# Editing a minibinder against a Mycena DUF5648 protein

The target is a DUF5648 domain-containing protein from Mycena, possibly just one domain of it.

Target sequence: MLSLSSGMKHILSTILLCTVVGLAAATNNLHTPSTTAAGRSTETCGDPDDTLAWFRIHAASVFAYSYSTDPSFISSAILNDGYVLDTIMGMVFLTQEESTVPCYFLSSGALLDNFVTINATERDAAIASGYTLLPTFQTYIYPTQICGSIPMYRLYNSAETSNFFTTSESERLSAISSRGYADLGIAGYILPVGVAC

Starting binder sequence: MKRRFHRFTEEDLKKLKEVYEALKEIKKALKEGTFTEEDYKRLKEVLKIVSEFPHVYEFVYPYLEELIVEIIEKLERR

In silico complex, binder last:
């Protein structure tokens, strides 16, 4: 085991001071962009600039998934609880915007399973069967394919009691062909990642 | 309420994954008492990434700060 030198301690202390003072203060630009009503003439849409990335993570078991927009939750899951960062599914809202509906997040510790639904009947049935509704994970998404949104597919593996969500056709096909998932269709529609304004 | 900022990109995602893996390795080395020059190189690479990628910094800064403090404290106990 190698020991670190006193020079390295000095360098690390300097770096710590710089990271605390410099980087956090400079991360945001405030700007009031022009708003337009043009995108609301035929489809009534939330402003894409109000969306956040919706991440998918999985536990070490690779069949337990979680979905979140929250940097603190995601980093804690990965750095403290052994989760792995999969991907960004797409962009979603945290408040009810035009034409969006609540997307409910349901969690079962007993089954190590999470799923989302815009269907209030399905939400209530899940609660009755032992899932917990977690309002702090709720998002708002489109119920039909409008506003440039893309399908979010839901898949289920009954042997592993695992719901899996993806906007990727290649992931969907791989889950069906190689991972024992059955296709449950489209759960809702979300905005794609990386659309430049 | 609204603020101008750039959306999280595929490159941000790639860099975030790289940083998470590096931080996991450094934490493991500190916990096991096997922190070496290689781990210091990993830390320097993390610092470069967060300086270039503000979205990545936003995700990891509390853990990065905590980790650096832990490293300094272990060096001072020697």
């Amino acid at each position: 085991m190698l020991s670190l030198s006193s020079g390295m301690k000095h360098i690390l202390s300097t770096i710590l001071l710089c990271t605390v003072v410099g980087l956090a203060a400079a991360t945001n630009n405030l700007h009031t962009p022009s708003t337009t009503a043009a995108g609301r003439s035929t489809e009534t849409c939330g402003d894409p600039d109000d969306t956040l990335a919706w991440f998918r993570i999985h536990a070490a078991s690779v069949f337990a998934y979680s979905y979140s927009t929250d940097p603190s939750f995601i980093s804690s899951a990965i750095l403290n609880d052994g989760y792995v960062l999969d991907t960004i599914m797409g962009m979603v809202f945290l408040t009810q915007e035009e034409s969006t509906v609540p997307c409910y997040f349901l969690s079962s510790g007993a089954l190590l399973d999470n799923f989302v639904t815009i269907n209030a009947t399905e939400r209530d049935a899940a609660i009755a069967s032992g899932y917990t509704l977690l309002p702090t994970f709720q998002t708002y998404i489109y119920p039909t394919q409008i506003c440039g949104s893309i399908p979010m597919y839901r898949l289920y593996n009954s042997a592993e009691t695992s719901n899996f969500f993806t906007t990727s056709e290649s992931e969907r096909l791989s889950a069906i062909s190689s991972r024992g998932y059955a296709d449950l269709g489209i759960a809702g529609y979300i905005l794609p990642v990386g659309v430049a304004c | 309420m609204k603020r101008r900022f750039h959306r999280f990109t595929e490159e941000d995602l790639k860099k975030l994954k790289e940083v998470y893996e590096a931080l996991k390795e450094i934490k493991k080395a500190l916990k096991e008492g096997t922190f070496t020059e290689e781990d210091y190189k990993r830390l320097k690479e993390v610092l470069k990434i967060v300086s270039e990628f503000p979205h990545v910094y936003e995700f990891v800064y509390p853990y990065l700060e905590e980790l650096i403090v832990e490293i300094i404290e272990k060096l001072e106990r020697r």

All structures and binding effects here are computed, and however plausible they look, none has been measured.

1. What happens when the binder takes Tyr20Arg in helix 1, with Tyr63Arg and Leu75Phe in helix 3? The candidate is predicted to impair binding severely, and no reliable complex emerges. In the starting design, Tyr20 and Tyr63 both lie against the target's Ser75 and Leu79, while Leu75 meets the target's Leu4 and Lys9. Charged arginines may suit the partly greasy surface around Leu79 poorly, but this candidate cannot separate the edits. The starting design remains the incumbent.

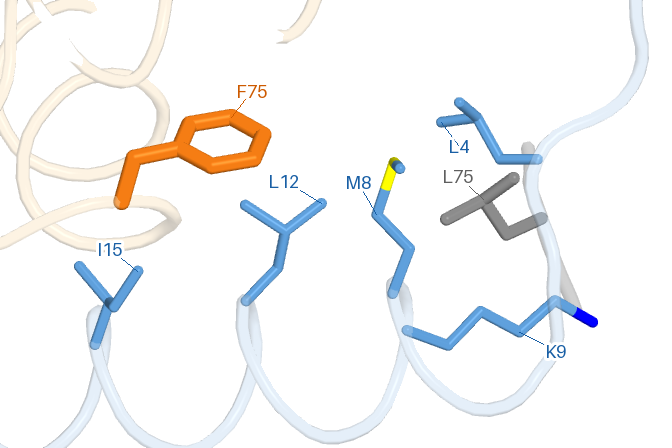
Leu75Phe is overlaid on the earlier pose near target Leu4, Met8, Lys9 and Leu12, with the old side chain gray, the new one orange and target residues blue. Throughout, dashed lines are the polar contacts of just the one model drawn; the text goes by what most predictions agree on, which may be fewer bonds.

2. How does the binder fare with Glu58Tyr and Phe59Gln in helix 3, plus Arg78His at its end? Together they are predicted to impair binding, so the incumbent stays. Tyr58 settles against the target's Pro71, which the glutamate only grazed. Gln59 keeps the phenylalanine's contacts with target Phe55, Pro71 and Ser75 but loses Ile74, and His78 lacks the arginine's hydrogen bond to the backbone of target Leu4. A polar amide replacing a ring among nonpolar neighbors is a plausible cause, though not an isolated one.

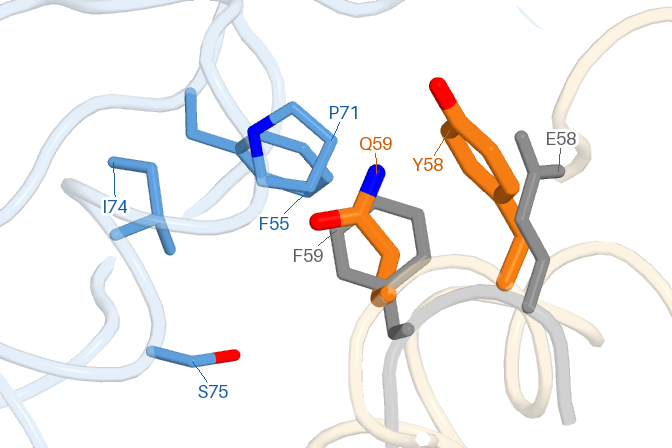
Phe59Gln and Glu58Tyr are shown with target Phe55, Pro71, Ile74 and Ser75.

3. What does Tyr20Arg do alone? It is predicted to impair binding drastically, again leaving no trustworthy pose, and is dropped. The binder's tyrosine hydrogen-bonds to target Ser75 and rests against Ile78, Leu79 and Leu85, bridging a helix and a strand. Arginine can donate hydrogen bonds too, but it probably cannot replace a rigid ring among these hydrophobic side chains. This edit would be enough to account for the first candidate's result.

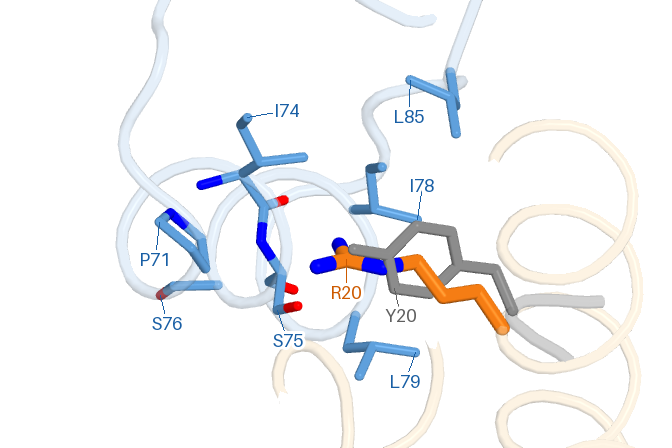
Tyr20Arg is overlaid on the earlier pose among target Ser75, Ile78, Leu79 and Leu85.

4. Does Arg3Lys, in the binder's opening loop, make a difference? Predicted binding is essentially unchanged, and the incumbent stands. Neither side chain holds a lasting contact with the target, and the positive charge is preserved. Elsewhere, binder Glu65 leaves target Val20 at no evident cost.

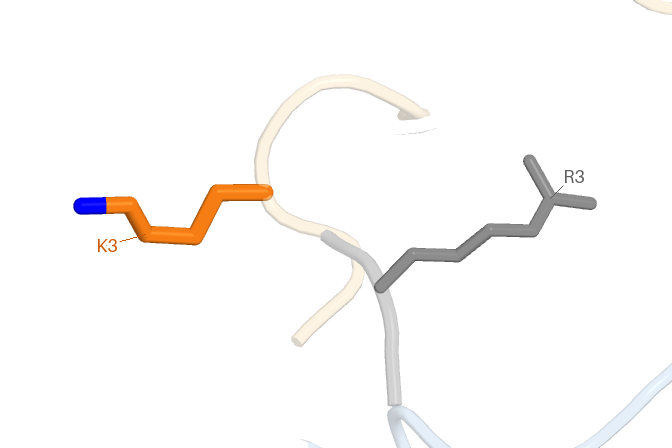
Arg3Lys is shown with the old binder laid onto the new pose and no target residue close enough to draw.

5. What if Arg3Lys comes with Ile26Asn and Lys27Leu in helix 1? This combination is predicted to improve binding and becomes the incumbent. The binder's Lys27 had hydrogen-bonded to target Asn80 and the backbone of Leu79, yet none of the new residues touches the target steadily. Elsewhere, binder Tyr57 gains target Gly22 and Ile68 gains Ile15, while Tyr63 and Glu65 lose contacts. These changes do not clearly explain the gain. Since Arg3Lys was neutral alone, one or both helix edits probably matter.

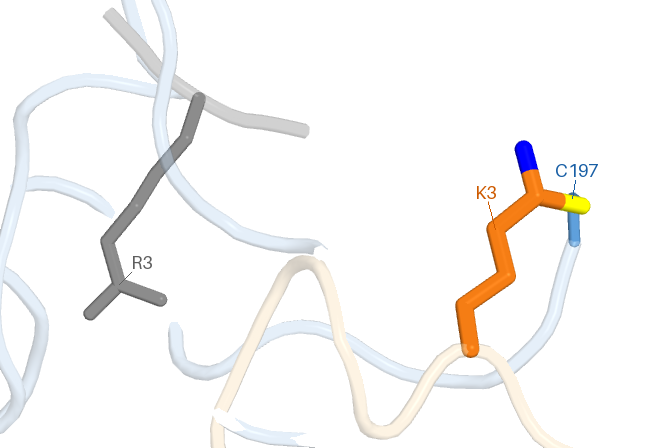
Arg3Lys is shown near target Cys197, with the old binder laid onto the new pose.

6. Next, what comes of Lys15Val in helix 1? The prediction for binding hardly moves, so the edit is not kept. Neither residue engages the target, which may be why losing the charge matters little. Binder Leu27 now reaches target Leu79, while Ile72 parts from target Leu12.

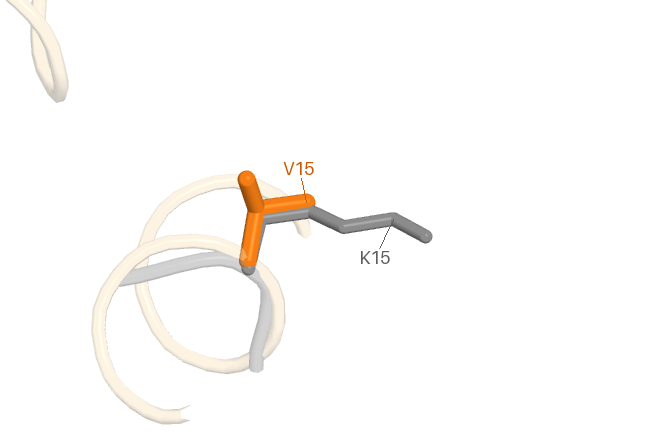
Lys15Val is shown with no target residue in drawing range.

7. What follows from Phe5Lys in the opening loop, Lys14Glu in helix 1 and Leu75Val in helix 3? Binding is predicted to stay much the same, and the incumbent holds. Lys5 merely brushes target Asn29, and position 14 stays clear of the target with either charge. The shorter Val75 gives up the leucine's contact with target Met8, suggesting that this contact is dispensable.

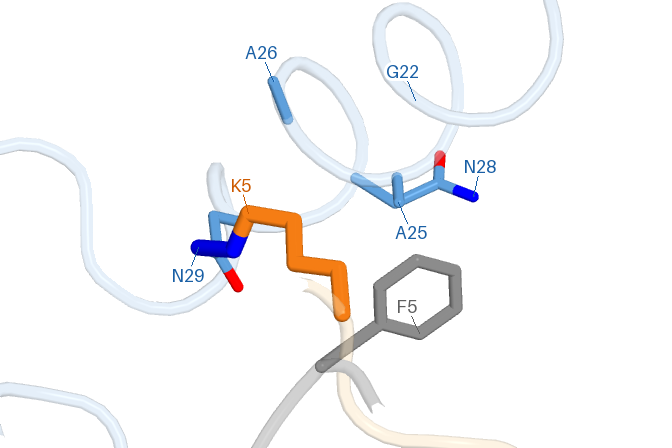
Phe5Lys is shown with target Gly22, Ala25, Ala26, Asn28 and Asn29.

8. How do Met1Glu at the binder's tip and Glu10Asp and Lys24Arg in helix 1 work out? They are predicted to impair binding and are set aside. Position 1 has no stable contact before or after. The shorter Asp10 loses the glutamate's faint touch on target Val193 and Gly194. Where Lys24 lay against target Ile78, Arg24 hydrogen-bonds to that residue's backbone instead. Lost nonpolar contact could be the cost, but no single edit can be blamed.

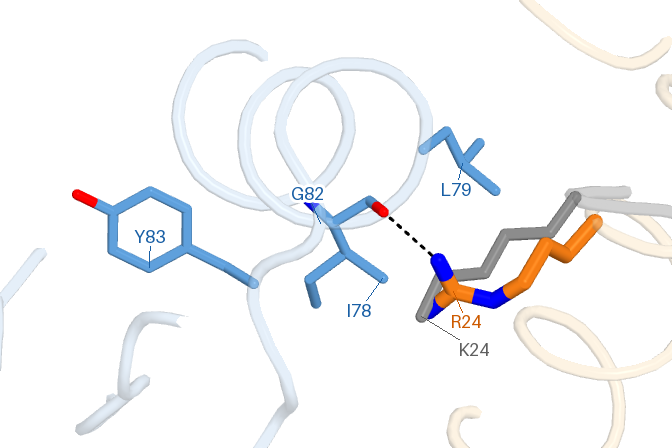
Lys24Arg is shown with target Ile78, Leu79, Gly82 and Tyr83.

9. What about Leu43Ala in helix 2, with Tyr57Phe and Leu75Phe in helix 3? No real change in binding is predicted, and the incumbent remains. Position 43 has no steady contact in either design. The new phenylalanines lose the contacts of Tyr57 with target Gly22 and Leu75 with target Met8. The pose shifts, also shedding contacts with target Ile11 and Ile15, so this helical stretch of the target seems to contribute little.

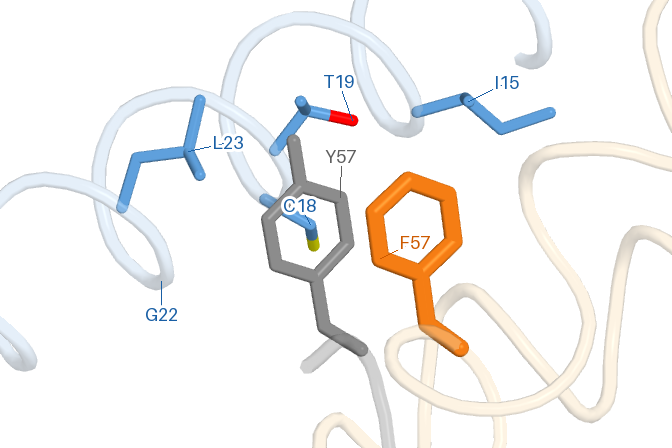
Tyr57Phe is shown with target Ile15, Cys18, Thr19, Gly22 and Leu23.

10. Where do Phe5Gln and Thr9Tyr in the opening loop, with Ile68Phe in helix 3, lead? Predicted binding stays about level, so none is carried forward. The pose moves, and Tyr9 lies along target Gly194, Val195 and Ala196, in a region the threonine only skimmed. Phe68 keeps target Ile15 but loses Leu12, and Gln5 just grazes target Ala25. Gains and losses may cancel, or these contacts may all be minor.

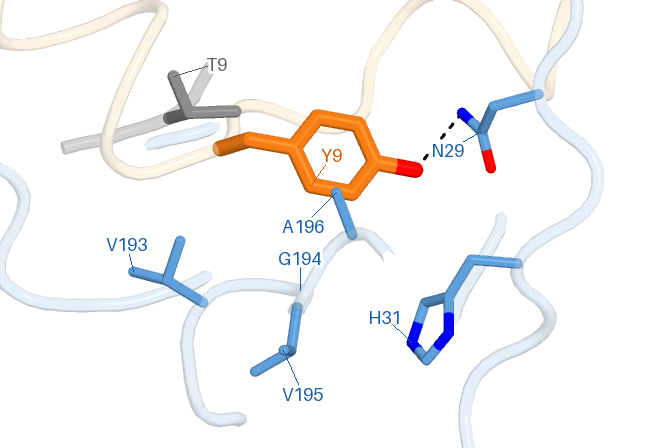
Thr9Tyr is shown with target Val193, Gly194, Val195 and Ala196.

11. What is the effect of Phe8Tyr in the opening loop, Leu16Asn in helix 1 and Phe35Tyr in the loop after it? The candidate is predicted to impair binding greatly and is discarded. Tyr8 still meets target Ala53, Phe55 and Ile88, and Asn16 still meets Leu85, while Tyr35 loses a marginal touch on target Leu4 and Met8. The pose shifts, and binder Leu13 comes away from target Phe55. Putting a hydroxyl and an amide against nonpolar strand residues may cost water interactions that the target cannot replace, although each edit's share is unknown.

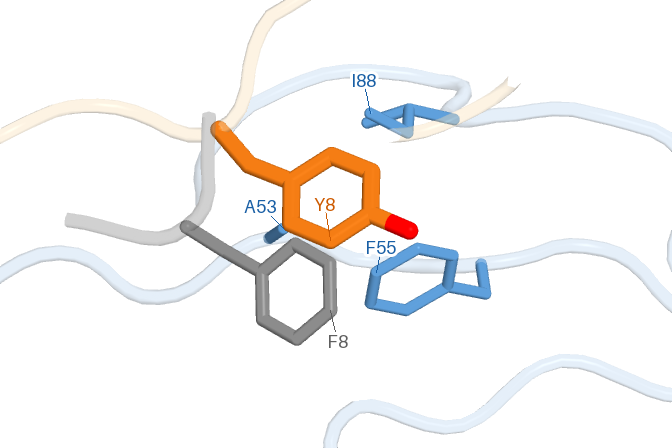
Phe8Tyr is shown with target Ala53, Phe55 and Ile88.

12. Does Glu18Leu in helix 1 matter? It is predicted to leave binding about where it was, and the incumbent is retained. Neither side chain makes steady contact with the target, so the added hydrophobic surface apparently finds no partner.

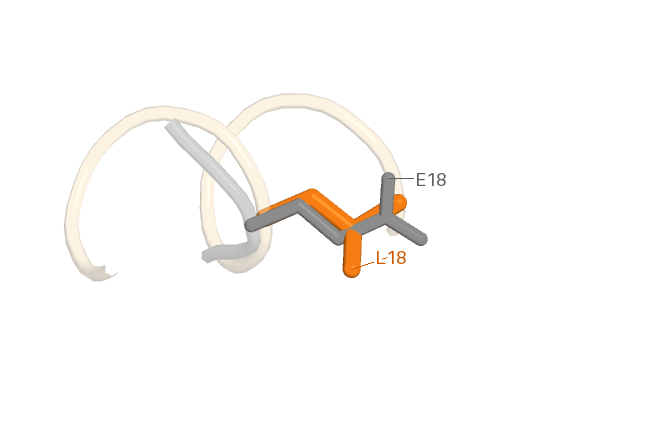
Glu18Leu is shown with no target residue near enough to draw.

13. And what of Ile71Val in helix 3? The predicted effect on binding is negligible, so the edit is left behind. The smaller valine loses target Met8. As the pose shifts, contacts with target Ile11 and Gly22 also go, while binder Glu58 reaches target Pro71 and Tyr63 hydrogen-bonds to Asn80. Once more, contact with Met8 looks optional.

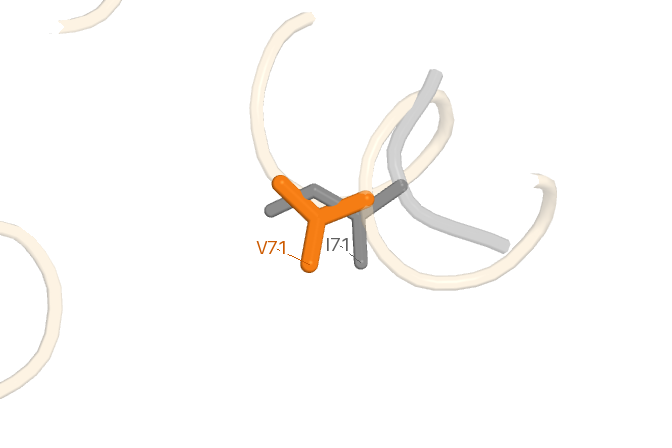
Ile71Val is shown with the old binder laid onto the new pose and no target residue in drawing range.

14. What does Glu10Trp in helix 1 bring? It is predicted to improve binding, making this candidate the incumbent. The glutamate scarcely reached target Val193 and Gly194, whereas the tryptophan rests against Val193. A broad ring probably covers that nonpolar side chain better than a carboxylate can, which also fits the loss of contact with the shorter aspartate. The pose shifts too, and binder Ile72 leaves target Leu12, so the effect may not be purely local.

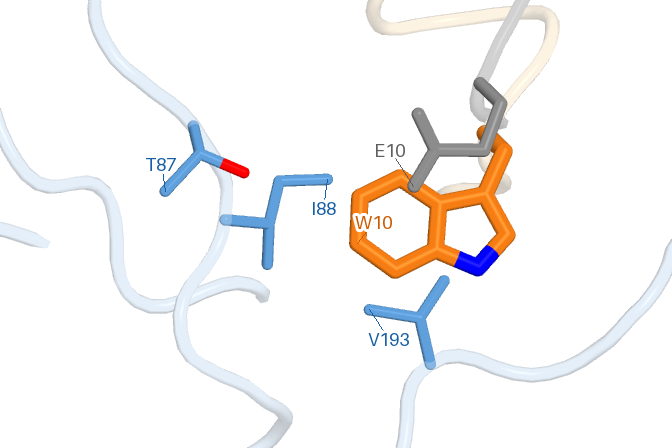
Glu10Trp is shown with target Thr87, Ile88 and Val193.

15. How does the binder respond to Phe8Met in the opening loop, with Glu18Leu and Ala22Thr in helix 1? These edits are predicted to impair binding, and the incumbent stays. Met8 keeps target Ala53, Phe55 and Ile88 in a shifted pose, while positions 18 and 22 remain out of contact. Glu18Leu was neutral on the previous incumbent, so suspicion falls on the others. Flexible methionine may fill the site less well than a flat ring, or the branched threonine may strain the helix.

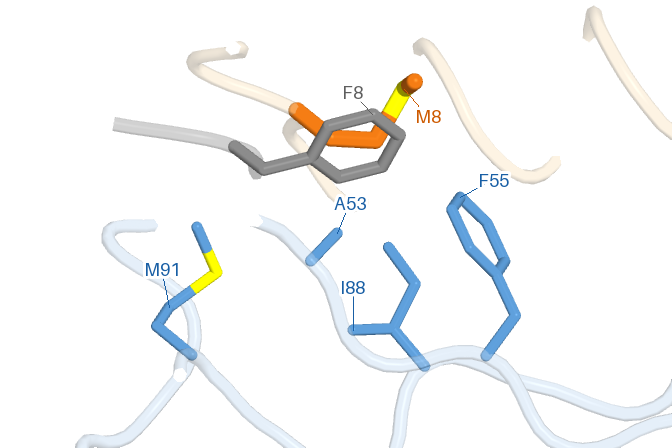
Phe8Met is shown with target Ala53, Phe55, Ile88 and Met91.

The best design overall is candidate 14, which carries Arg3Lys, Glu10Trp, Ile26Asn and Lys27Leu. It is predicted to bind better than the starting design, with a confidently modelled interface.

Final binder sequence: MKKRFHRFTWEDLKKLKEVYEALKENLKALKEGTFTEEDYKRLKEVLKIVSEFPHVYEFVYPYLEELIVEIIEKLERR

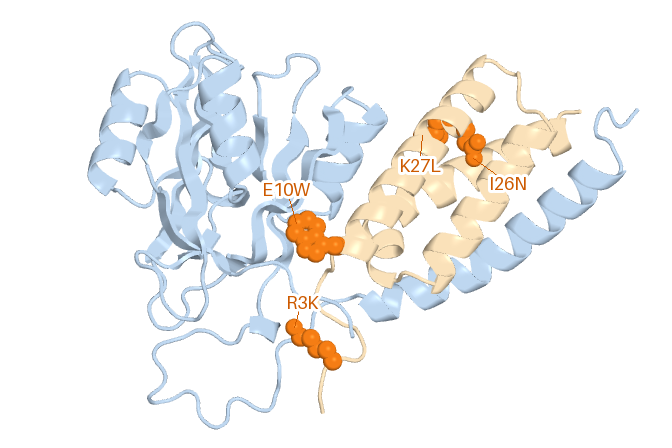
The final complex shows the target in pale blue, the binder in pale orange and the side chains that differ from the start as orange spheres.

The predictions favor a binder that covers the target's nonpolar strand residues Ala53, Phe55, Leu85 and Ile88, together with the helix from Pro71 to Leu79. The clearest preferences are at binder position 20, for a tyrosine that packs there and hydrogen-bonds to target Ser75, and at position 10, for a tryptophan against target Val193. Phenylalanines at 8 and 59, leucine at 16 and lysine at 24 also look worth keeping, though they were changed only alongside other edits. Binder Leu13 and Lys17 contact the same strand surface but were never varied.

Asn26 and Leu27 are favored as a pair, for unclear reasons, while the binder positions facing the target's Met8 to Gly22 stretch tolerate several nonpolar alternatives. Above all, the predictions argue against arginine at 20, and more tentatively against adding polar groups at 8, 16 or 59, even when the modelled contacts survive.